Minibinder variants against a Pseudovibrio Rho termination factor N-terminal domain-containing protein

The target was the Rho termination factor N-terminal domain-containing protein from Pseudovibrio.

Target sequence: MSKTMWIASLYGLKIPASVLGGEEVKELDPGEAIEVPDGYGTHLIEDGLAYEAEEPETEPVSGGGSDDAYSAMSKDELEEVAEELGYKPPGNIKEGTLRNKVRKLVSEKFAKLEAKAKEIGIEAQDDWTIEEYEAAIQEASK

Starting binder sequence: SGSSAADDAAVEAIKAAIAKKEGLKSVKELLAIGDKYGYNVKAFAKSYNKWSKEKANRDAARRYLKKMIPKLREEVARQ

Folding the sequences together gives this model.
């Protein structure tokens, strides 16, 4: 009796055809969940290549969510990002709530950095990350 | 388009930085190791480029790329 589990990976997965009984390698995008034999899935999780995921609903909830980078994050990753932004989430926070909180925290951080850069006369680039804003502000403040 | 060309240049700069920092002979070897390890590096690169175009996603995209490097270093070290 073979048992199965659902897994995903931040970097996507290439699963050999022999694992799934097909004829071709199964290629998955970042965060895309797939049902695999339990032993295979456990091995990938132990190697840090994958994380355990929930079974997708029978009808995709594409209209309710965003296909942004935060949709591919596990709860552990969301907690790490939140703490880096100065928010310590409660241990019982729901993953969906945390995901939306992290999106809001990132947006608020950008707004603050954009305002600071404008205040001190830095000409920001349209494609800057938070790290690039912070580096430019730090350099200008030397 | 200009934004696509700028994204391609940024991806190539990151690949070059990885190859330089890790002392690898080429980025091609690094990507081959990632695919052999079981990642879908090509799909990740496409997602990375897409996410990097949007302000809210850039830090997450950079985070994912930075986390990939140690995993690839571990695989290289096993040779």
């Amino acid at each position: 009796m073979s048992k199965t589990m659902w897994i995903a990976s931040l970097y996507g997965l290439k699963i050999p055809a022999s694992v799934l009984g097909g004829e071709e390698v199964k290629e998955l995008d970042p965060g895309e969940a797939i049902e695999v034999p339990d032993g295979y899935g456990t091995h990938l999780i132990e190697d840090g290549l994958a994380y355990e995921a929930e079974e997708p609903e029978t009808e995709p909830v594409s209209g309710g969510g965003s296909d942004d980078a935060y949709s591919a994050m596990s709860k552990d990753e969301l907690e790490e990002v939140a703490e880096e932004l100065g928010y310590k989430p409660p241990g019982n926070i729901k993953e969906g709530t945390l995901r939306n909180k992290v999106r809001k925290l990132v947006s608020e951080k950008f707004a603050k950095l954009e305002a600071k850069a404008k205040e001190i006369g830095i000409e920001a680039q349209d494609d800057w990350t938070i790290e690039e804003y912070e580096a430019a502000i730090q350099e200008a403040s030397k | 388009s200009g934004s696509s060309a700028a994204d391609d240049a940024a991806v190539e700069a990151i690949k070059a930085a990885i190859a330089k920092k890790e002392g690898l002979k080429s980025v091609k070897e690094l990507l081959a190791i990632g695919d052999k390890y079981g990642y879908n590096v090509k799909a990740f690169a496409k997602s990375y480029n897409k996410w990097s175009k949007e302000k809210a996603n850039r830090d997450a995209a950079r985070r994912y790329l930075k986390k990939m490097i140690p995993k690839l270093r571990e695989e290289v070290a096993r040779q």

Every structure and outcome here was predicted by computation, and none was confirmed by experiment.

1. The Y39->M candidate was predicted to bind the target far less tightly than the starting design. In the binder's loop, Y39 had rested against target Y11 and L49. With methionine there, the binder could not be placed reliably, leaving no new contacts to compare. Losing the ring may have weakened that packing in this sequence context. The start remained the running best.

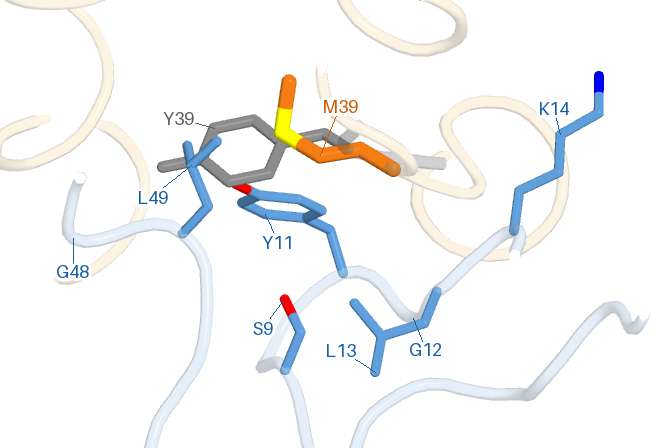
Binder swap Y39->M, with the old side chain in gray, the new one in orange and target residues including Y11, K14 and L49 in blue. Each close-up shows one of several predicted models, with close polar atoms joined by dashes; the discussion ignores those that don't recur across predictions.

2. Incorporating D59->N and Y64->M, both in binder helix 4, boosted predicted affinity. N59 kept the hydrogen bond to the backbone of target I130 and traded packing on target T129 for F110. M64 stayed against target M73 and picked up A72, giving up the tyrosine's contact with target L10 and its hydrogen bond to the A69 backbone. Binder K66 lost its salt bridge to target E131. Neither swap could be credited alone, and both entered the running best.

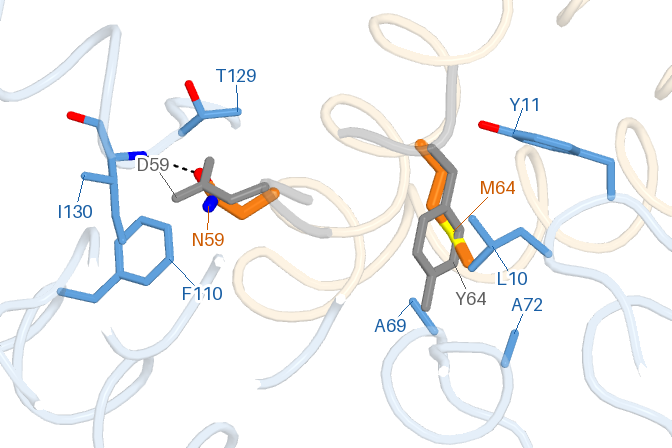
Binder swaps Y64->M and D59->N with target L10, Y11, A69, A72, F110, T129 and I130.

3. The variant combining E22->V and N59->D gave a predicted affinity gain. Binder position 22, in helix 1, made no lasting target contact as either residue. The restored D59 returned from target F110 to T129 and still bonded to the I130 backbone. Binder N40 gained a hydrogen bond to target E27, while the backbones of binder M64 and M68 lost theirs to target Y11. These shifts did not clearly explain the gain. The running best now carried V22 and M64, with aspartate back at 59.

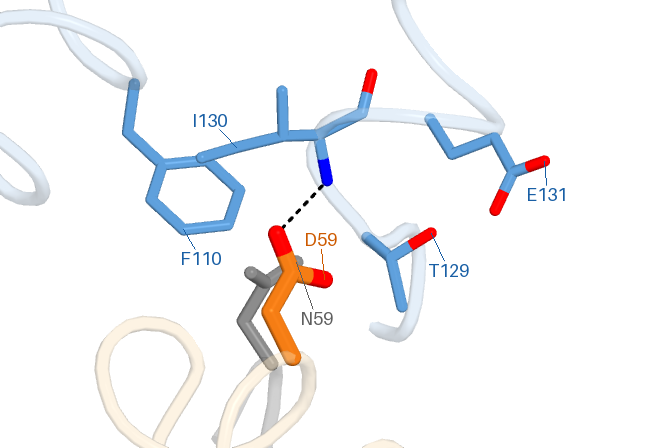
Binder swap N59->D beside target F110, T129, I130 and E131.

4. The swap modeled next was W51->K, and it appeared to impair binding severely. From binder helix 3, W51 had lain across target P30, D68, A69 and A72 and hydrogen-bonded to the D67 backbone. The lysine candidate yielded no dependable complex and was dropped. A slender, charged chain probably could not replace the broad indole surface, even with acidic target residues nearby.

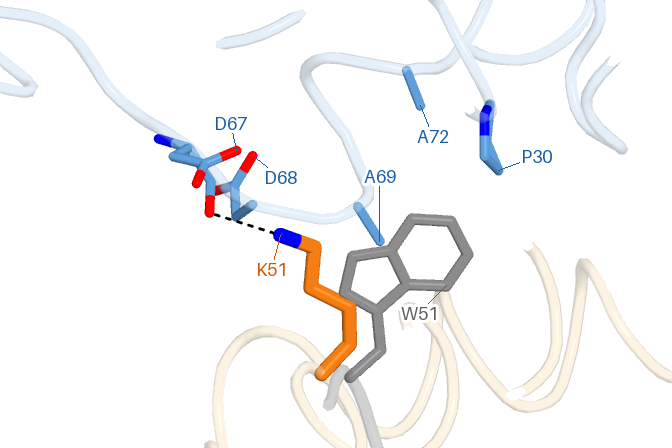
Binder swap W51->K among target P30, D67, D68, A69 and A72.

5. The A56->N candidate was expected to bind more tightly than the running best. Near the beginning of binder helix 4, A56 had engaged target Y70 through a hydrogen bond from its own backbone. Asparagine preserved that bond and also reached target V106, so the benefit plausibly came from added packing by the longer side chain. N56 was carried forward.

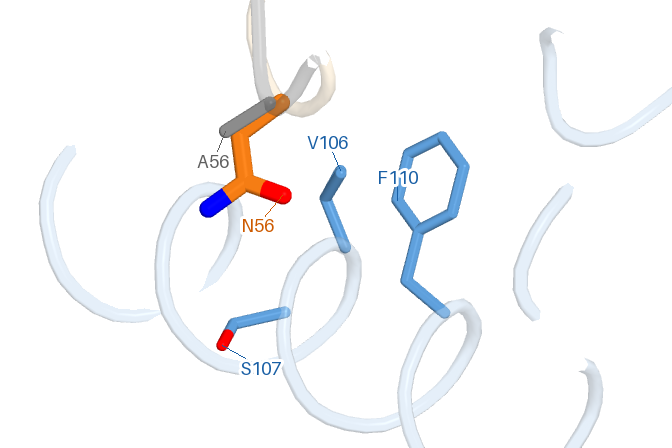
Binder swap A56->N near target V106, S107 and F110.

6. Incorporating R62->K left predicted affinity about the same. In binder helix 4, R62 had packed against target T129 and formed a salt bridge with target E132. Lysine retained the packing without the bridge, which suggested that this ion pair contributed little. The running best kept R62.

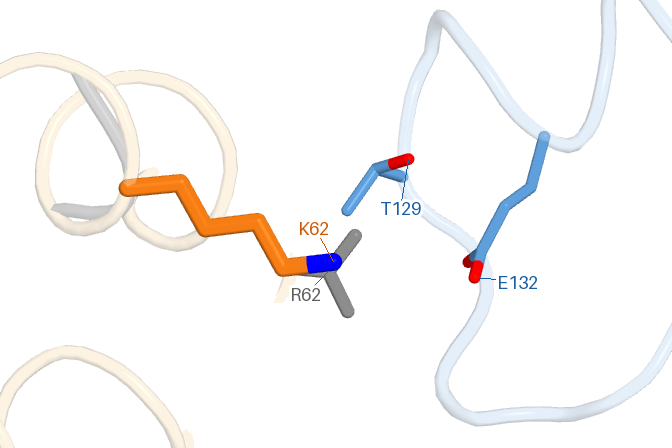
Binder swap R62->K with target T129 and E132.

7. The variant pairing M68->V with K71->Y, both in binder helix 4, showed a large predicted affinity loss. V68 still touched target Y11, as methionine had. Y71 kept the contact with target G48 and added Y11, but lacked the lysine's hydrogen bond to the target D47 backbone. That missing bond, crowding around target Y11 or valine's poorer fit in a helix could each have mattered. Neither swap was kept.

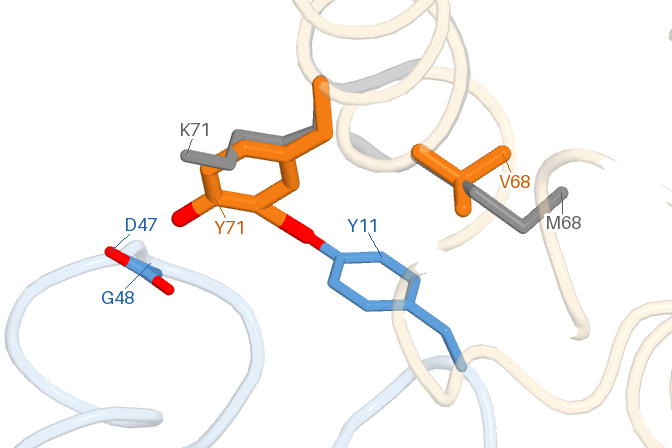
Binder swaps K71->Y and M68->V around target Y11, D47 and G48.

8. Modeled together, D59->K and A77->Q appeared to impair binding greatly. In binder helix 4, D59 had packed against target T129 and I130 and bonded to the I130 backbone, despite the like charge of target E131 close by. K59 instead paired with target E84. Binder R62 lost its bridge to target E132, and binder N56 gained contact with target F110. Position 77 had no steady target contact either way, making K59 the likelier cause, though it was not tested alone. Both swaps were discarded.

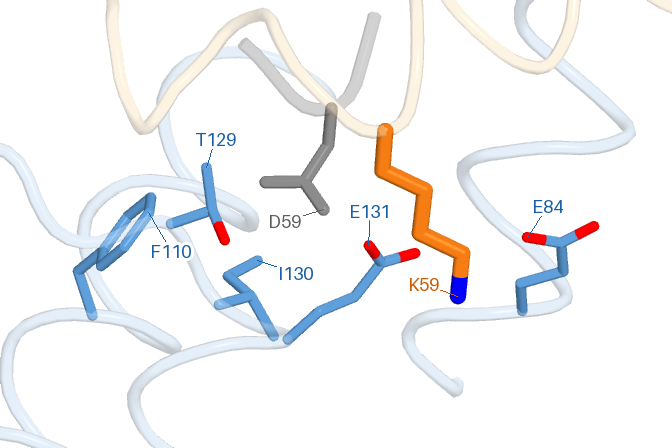
Binder swap D59->K with target E84, F110, T129, I130 and E131.

9. The candidate with W51->Y and M64->Q was predicted to bind much less tightly than the running best. Y51 hydrogen-bonded to target D67 and still met D68 and A69, but no longer covered P30 or A72. Q64 exchanged packing against target A69, A72 and M73 for contact with L10 and a bond to the A69 backbone. Binder N40 also lost its bond to target E27. Reduced nonpolar coverage at either site could have been responsible, and the pair was set aside.

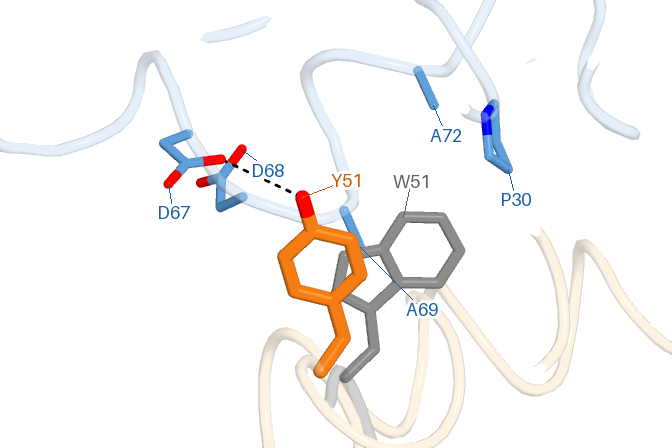
Binder swap W51->Y among target P30, D67, D68, A69 and A72.

10. Incorporating N57->H reduced predicted affinity. In binder helix 4, N57 had sat against target D68 and A69 and hydrogen-bonded to the A69 backbone. Histidine touched target D68 and Y70 but made no such bond, suggesting that the compact amide suited this stretch of backbone better than a ring did. N57 stayed.

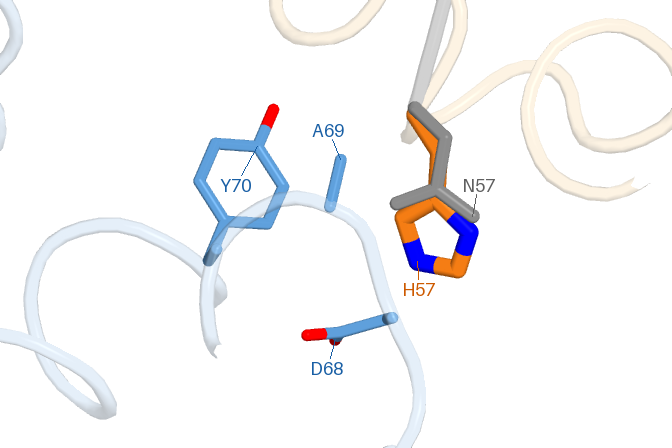
Binder swap N57->H beside target D68, A69 and Y70.

11. Variant A43->E came out as a predicted affinity loss. A43, in binder helix 3, had only grazed target L28, D29 and P30. Glutamate brought a negative charge close to target D29, and binder D35 stopped packing against target K14. Repulsion between the carboxylates was the simplest reading, and alanine was retained.

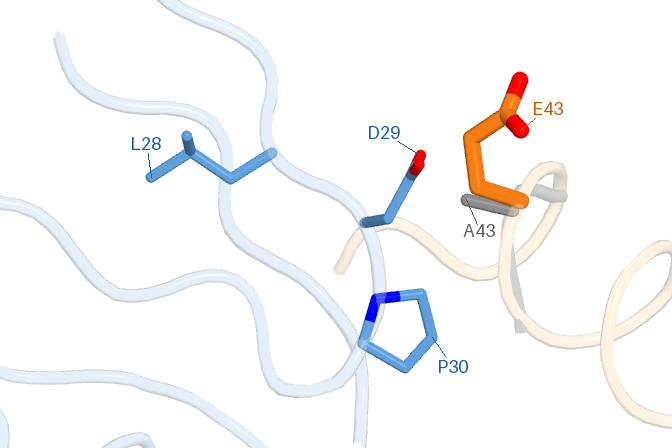
Binder swap A43->E near target L28, D29 and P30.

12. The next model combined D35->E and R58->P, which appeared to weaken binding sharply. In binder helix 2, E35 preserved the salt bridge to target K14 but not the packing. In helix 4, P58 still touched target D127 but lost the arginine's hydrogen bond to the target D126 backbone, and binder K55 came off target F110. Proline cannot donate a hydrogen bond and may have strained the helix, although its share of the loss was not isolated. Neither swap advanced.

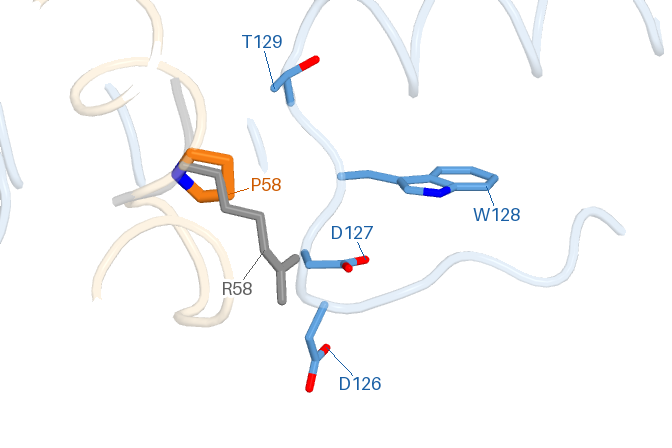
Binder swap R58->P alongside target D126, D127, W128 and T129.

13. The R63->A candidate was expected to bind less tightly than the running best. From binder helix 4, R63 had formed salt bridges with target E77, E80 and E84 while leaning on V81. Alanine made no persistent contact. This acidic face of a target helix seemed to favor a long, positive side chain, and R63 was kept.

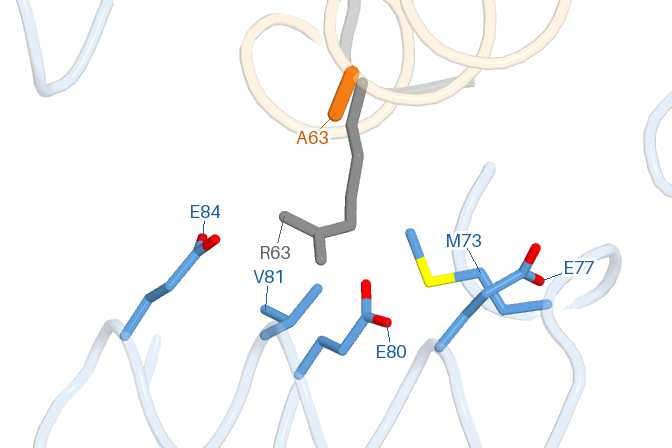
Binder swap R63->A facing target M73, E77, E80, V81 and E84.

14. Incorporating Y39->M, this time alongside V22, N56 and M64, raised predicted affinity. Like tyrosine, M39 packed against target Y11 and L49. Binder Y37 gained contact with target L49 and a hydrogen bond to the D47 backbone, while the backbone bond from binder N40 moved from target Y11 to G12. The flexible methionine may have let its neighbors settle against the target. The same swap had fared far worse in candidate 1, so its effect apparently depended on the intervening swaps, in a way the contacts did not explain. M39 joined the running best.

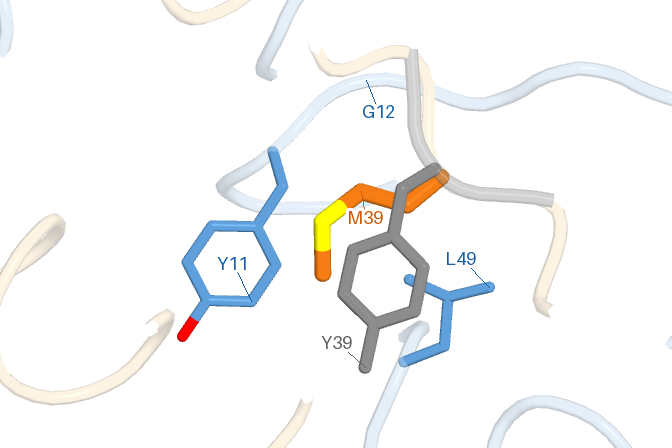
Binder swap Y39->M with target Y11, G12 and L49.

15. The variant carrying F44->D and R63->K gave a large predicted affinity loss. Binder F44, in helix 3, had rested on target Y11, and binder R63 had bridged to target E77, E80 and E84. No trustworthy arrangement of the new complex emerged. Replacing a nonpolar ring with a carboxylate was the more drastic change, since lysine at least preserved the charge at 63, but the effects could not be separated. Both swaps were dropped.

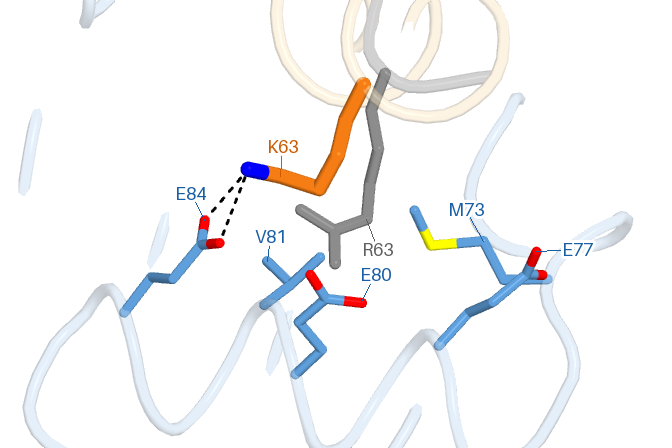
Binder swap R63->K facing target M73, E77, E80, V81 and E84.

16. What was modeled here was M39->F, and it appeared to impair binding. Phenylalanine still met target Y11 and L49, but binder Y37 lost its contacts with target D47 and L49, and binder M64 left target A69. New bonds from binder N40 to the backbone of target Y11 and L13, and packing of binder F44 against target P30, did not compensate. In this background, a rigid ring at 39, whether phenylalanine or tyrosine, seemed to hinder binder Y37. M39 stayed.

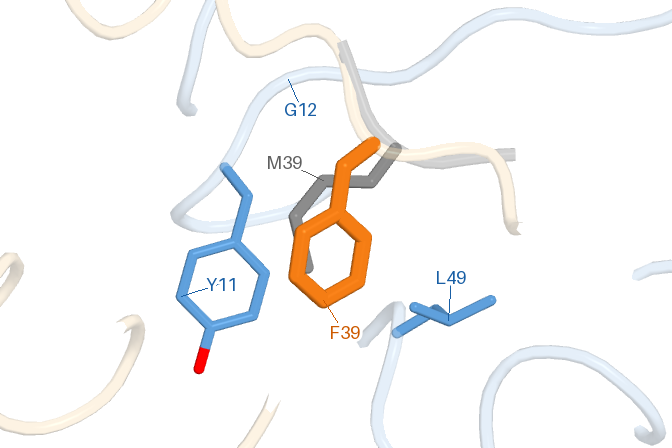
Binder swap M39->F with target Y11, G12 and L49.

17. The R58->L candidate was predicted to bind about as well as the running best. Leucine gave up the arginine's hydrogen bonds to the backbone of target D126 and D127, but kept the D127 packing and added T129. Binder W51 gained a bond to the target D67 backbone, while binder K71 lost contact with target Y11. The new contacts may have offset the lost ones. The running best retained R58.

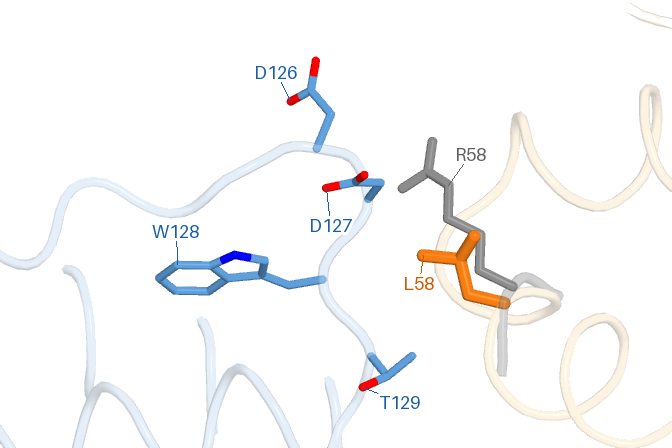
Binder swap R58->L alongside target D126, D127, W128 and T129.

18. Incorporating M64->F did not appreciably alter predicted affinity. Phenylalanine kept the methionine's contacts with target A69 and M73 and extended to L10 and A72, and binder W51 again gained a bond to the target D67 backbone. The site seemed to have room for a ring, although the wider contact brought no clear advantage. M64 was retained.

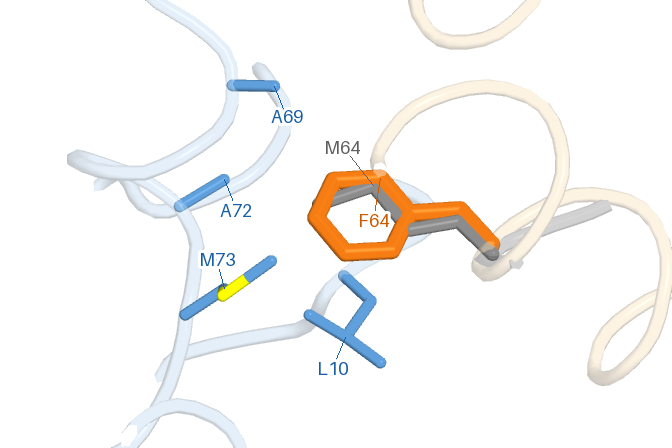
Binder swap M64->F among target L10, A69, A72 and M73.

The best design overall was candidate 14, which differed from the start by E22->V, Y39->M, A56->N and Y64->M. Its interface was modeled with confidence, and its predicted binding was far better than that of the start.

Final binder sequence: SGSSAADDAAVEAIKAAIAKKVGLKSVKELLAIGDKYGMNVKAFAKSYNKWSKEKNNRDAARRMLKKMIPKLREEVARQ

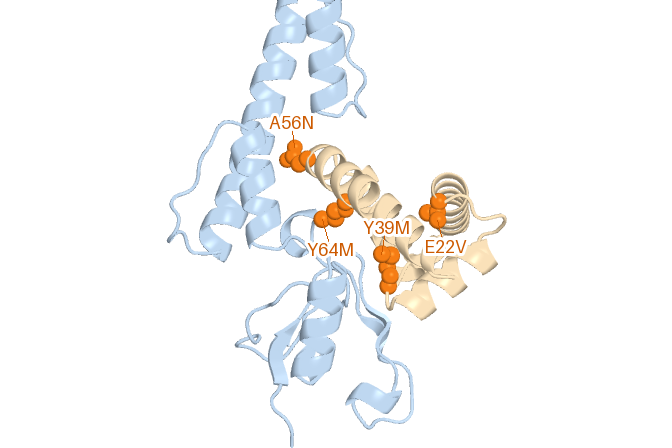
The whole final complex, with the target in pale blue, the binder in pale orange and the side chains that differ from the start as orange spheres.

The predictions favored a binder that combined nonpolar packing, hydrogen bonds to the target backbone and positive charge opposite the target's acidic helix. Binder G38 and N40 paired with the backbone of target K14 and G12, supported by a salt bridge from binder D35 to target K14. Binder Y37, M39, F44 and M68 covered the patch formed by target Y11 and L49. Methionine was preferred at 39 only once the other swaps were present. In helix 3, the favored residues were a broad tryptophan at 51 and a small alanine at 43.

Along binder helix 4, the predictions favored asparagine at 56 for its reach to target V106, and N57 and D59 for their bonds to the backbone of target A69 and I130. Binder R63, accompanied by K67, supplied the positive charge facing target E77, E80 and E84. Other binder positions were more tolerant: 58 accepted arginine or leucine, 62 arginine or lysine, and 64 methionine or phenylalanine.

The single swaps that the predictions argued against were lysine at binder position 51, glutamate at 43 beside target D29, histidine at 57, alanine at 63 and, in the final background, an aromatic ring at 39. Aspartate at 44, tyrosine at 51, proline at 58, lysine at 59, glutamine at 64, valine at 68 and tyrosine at 71 also looked best avoided, with less certainty because each was modeled only as part of a pair.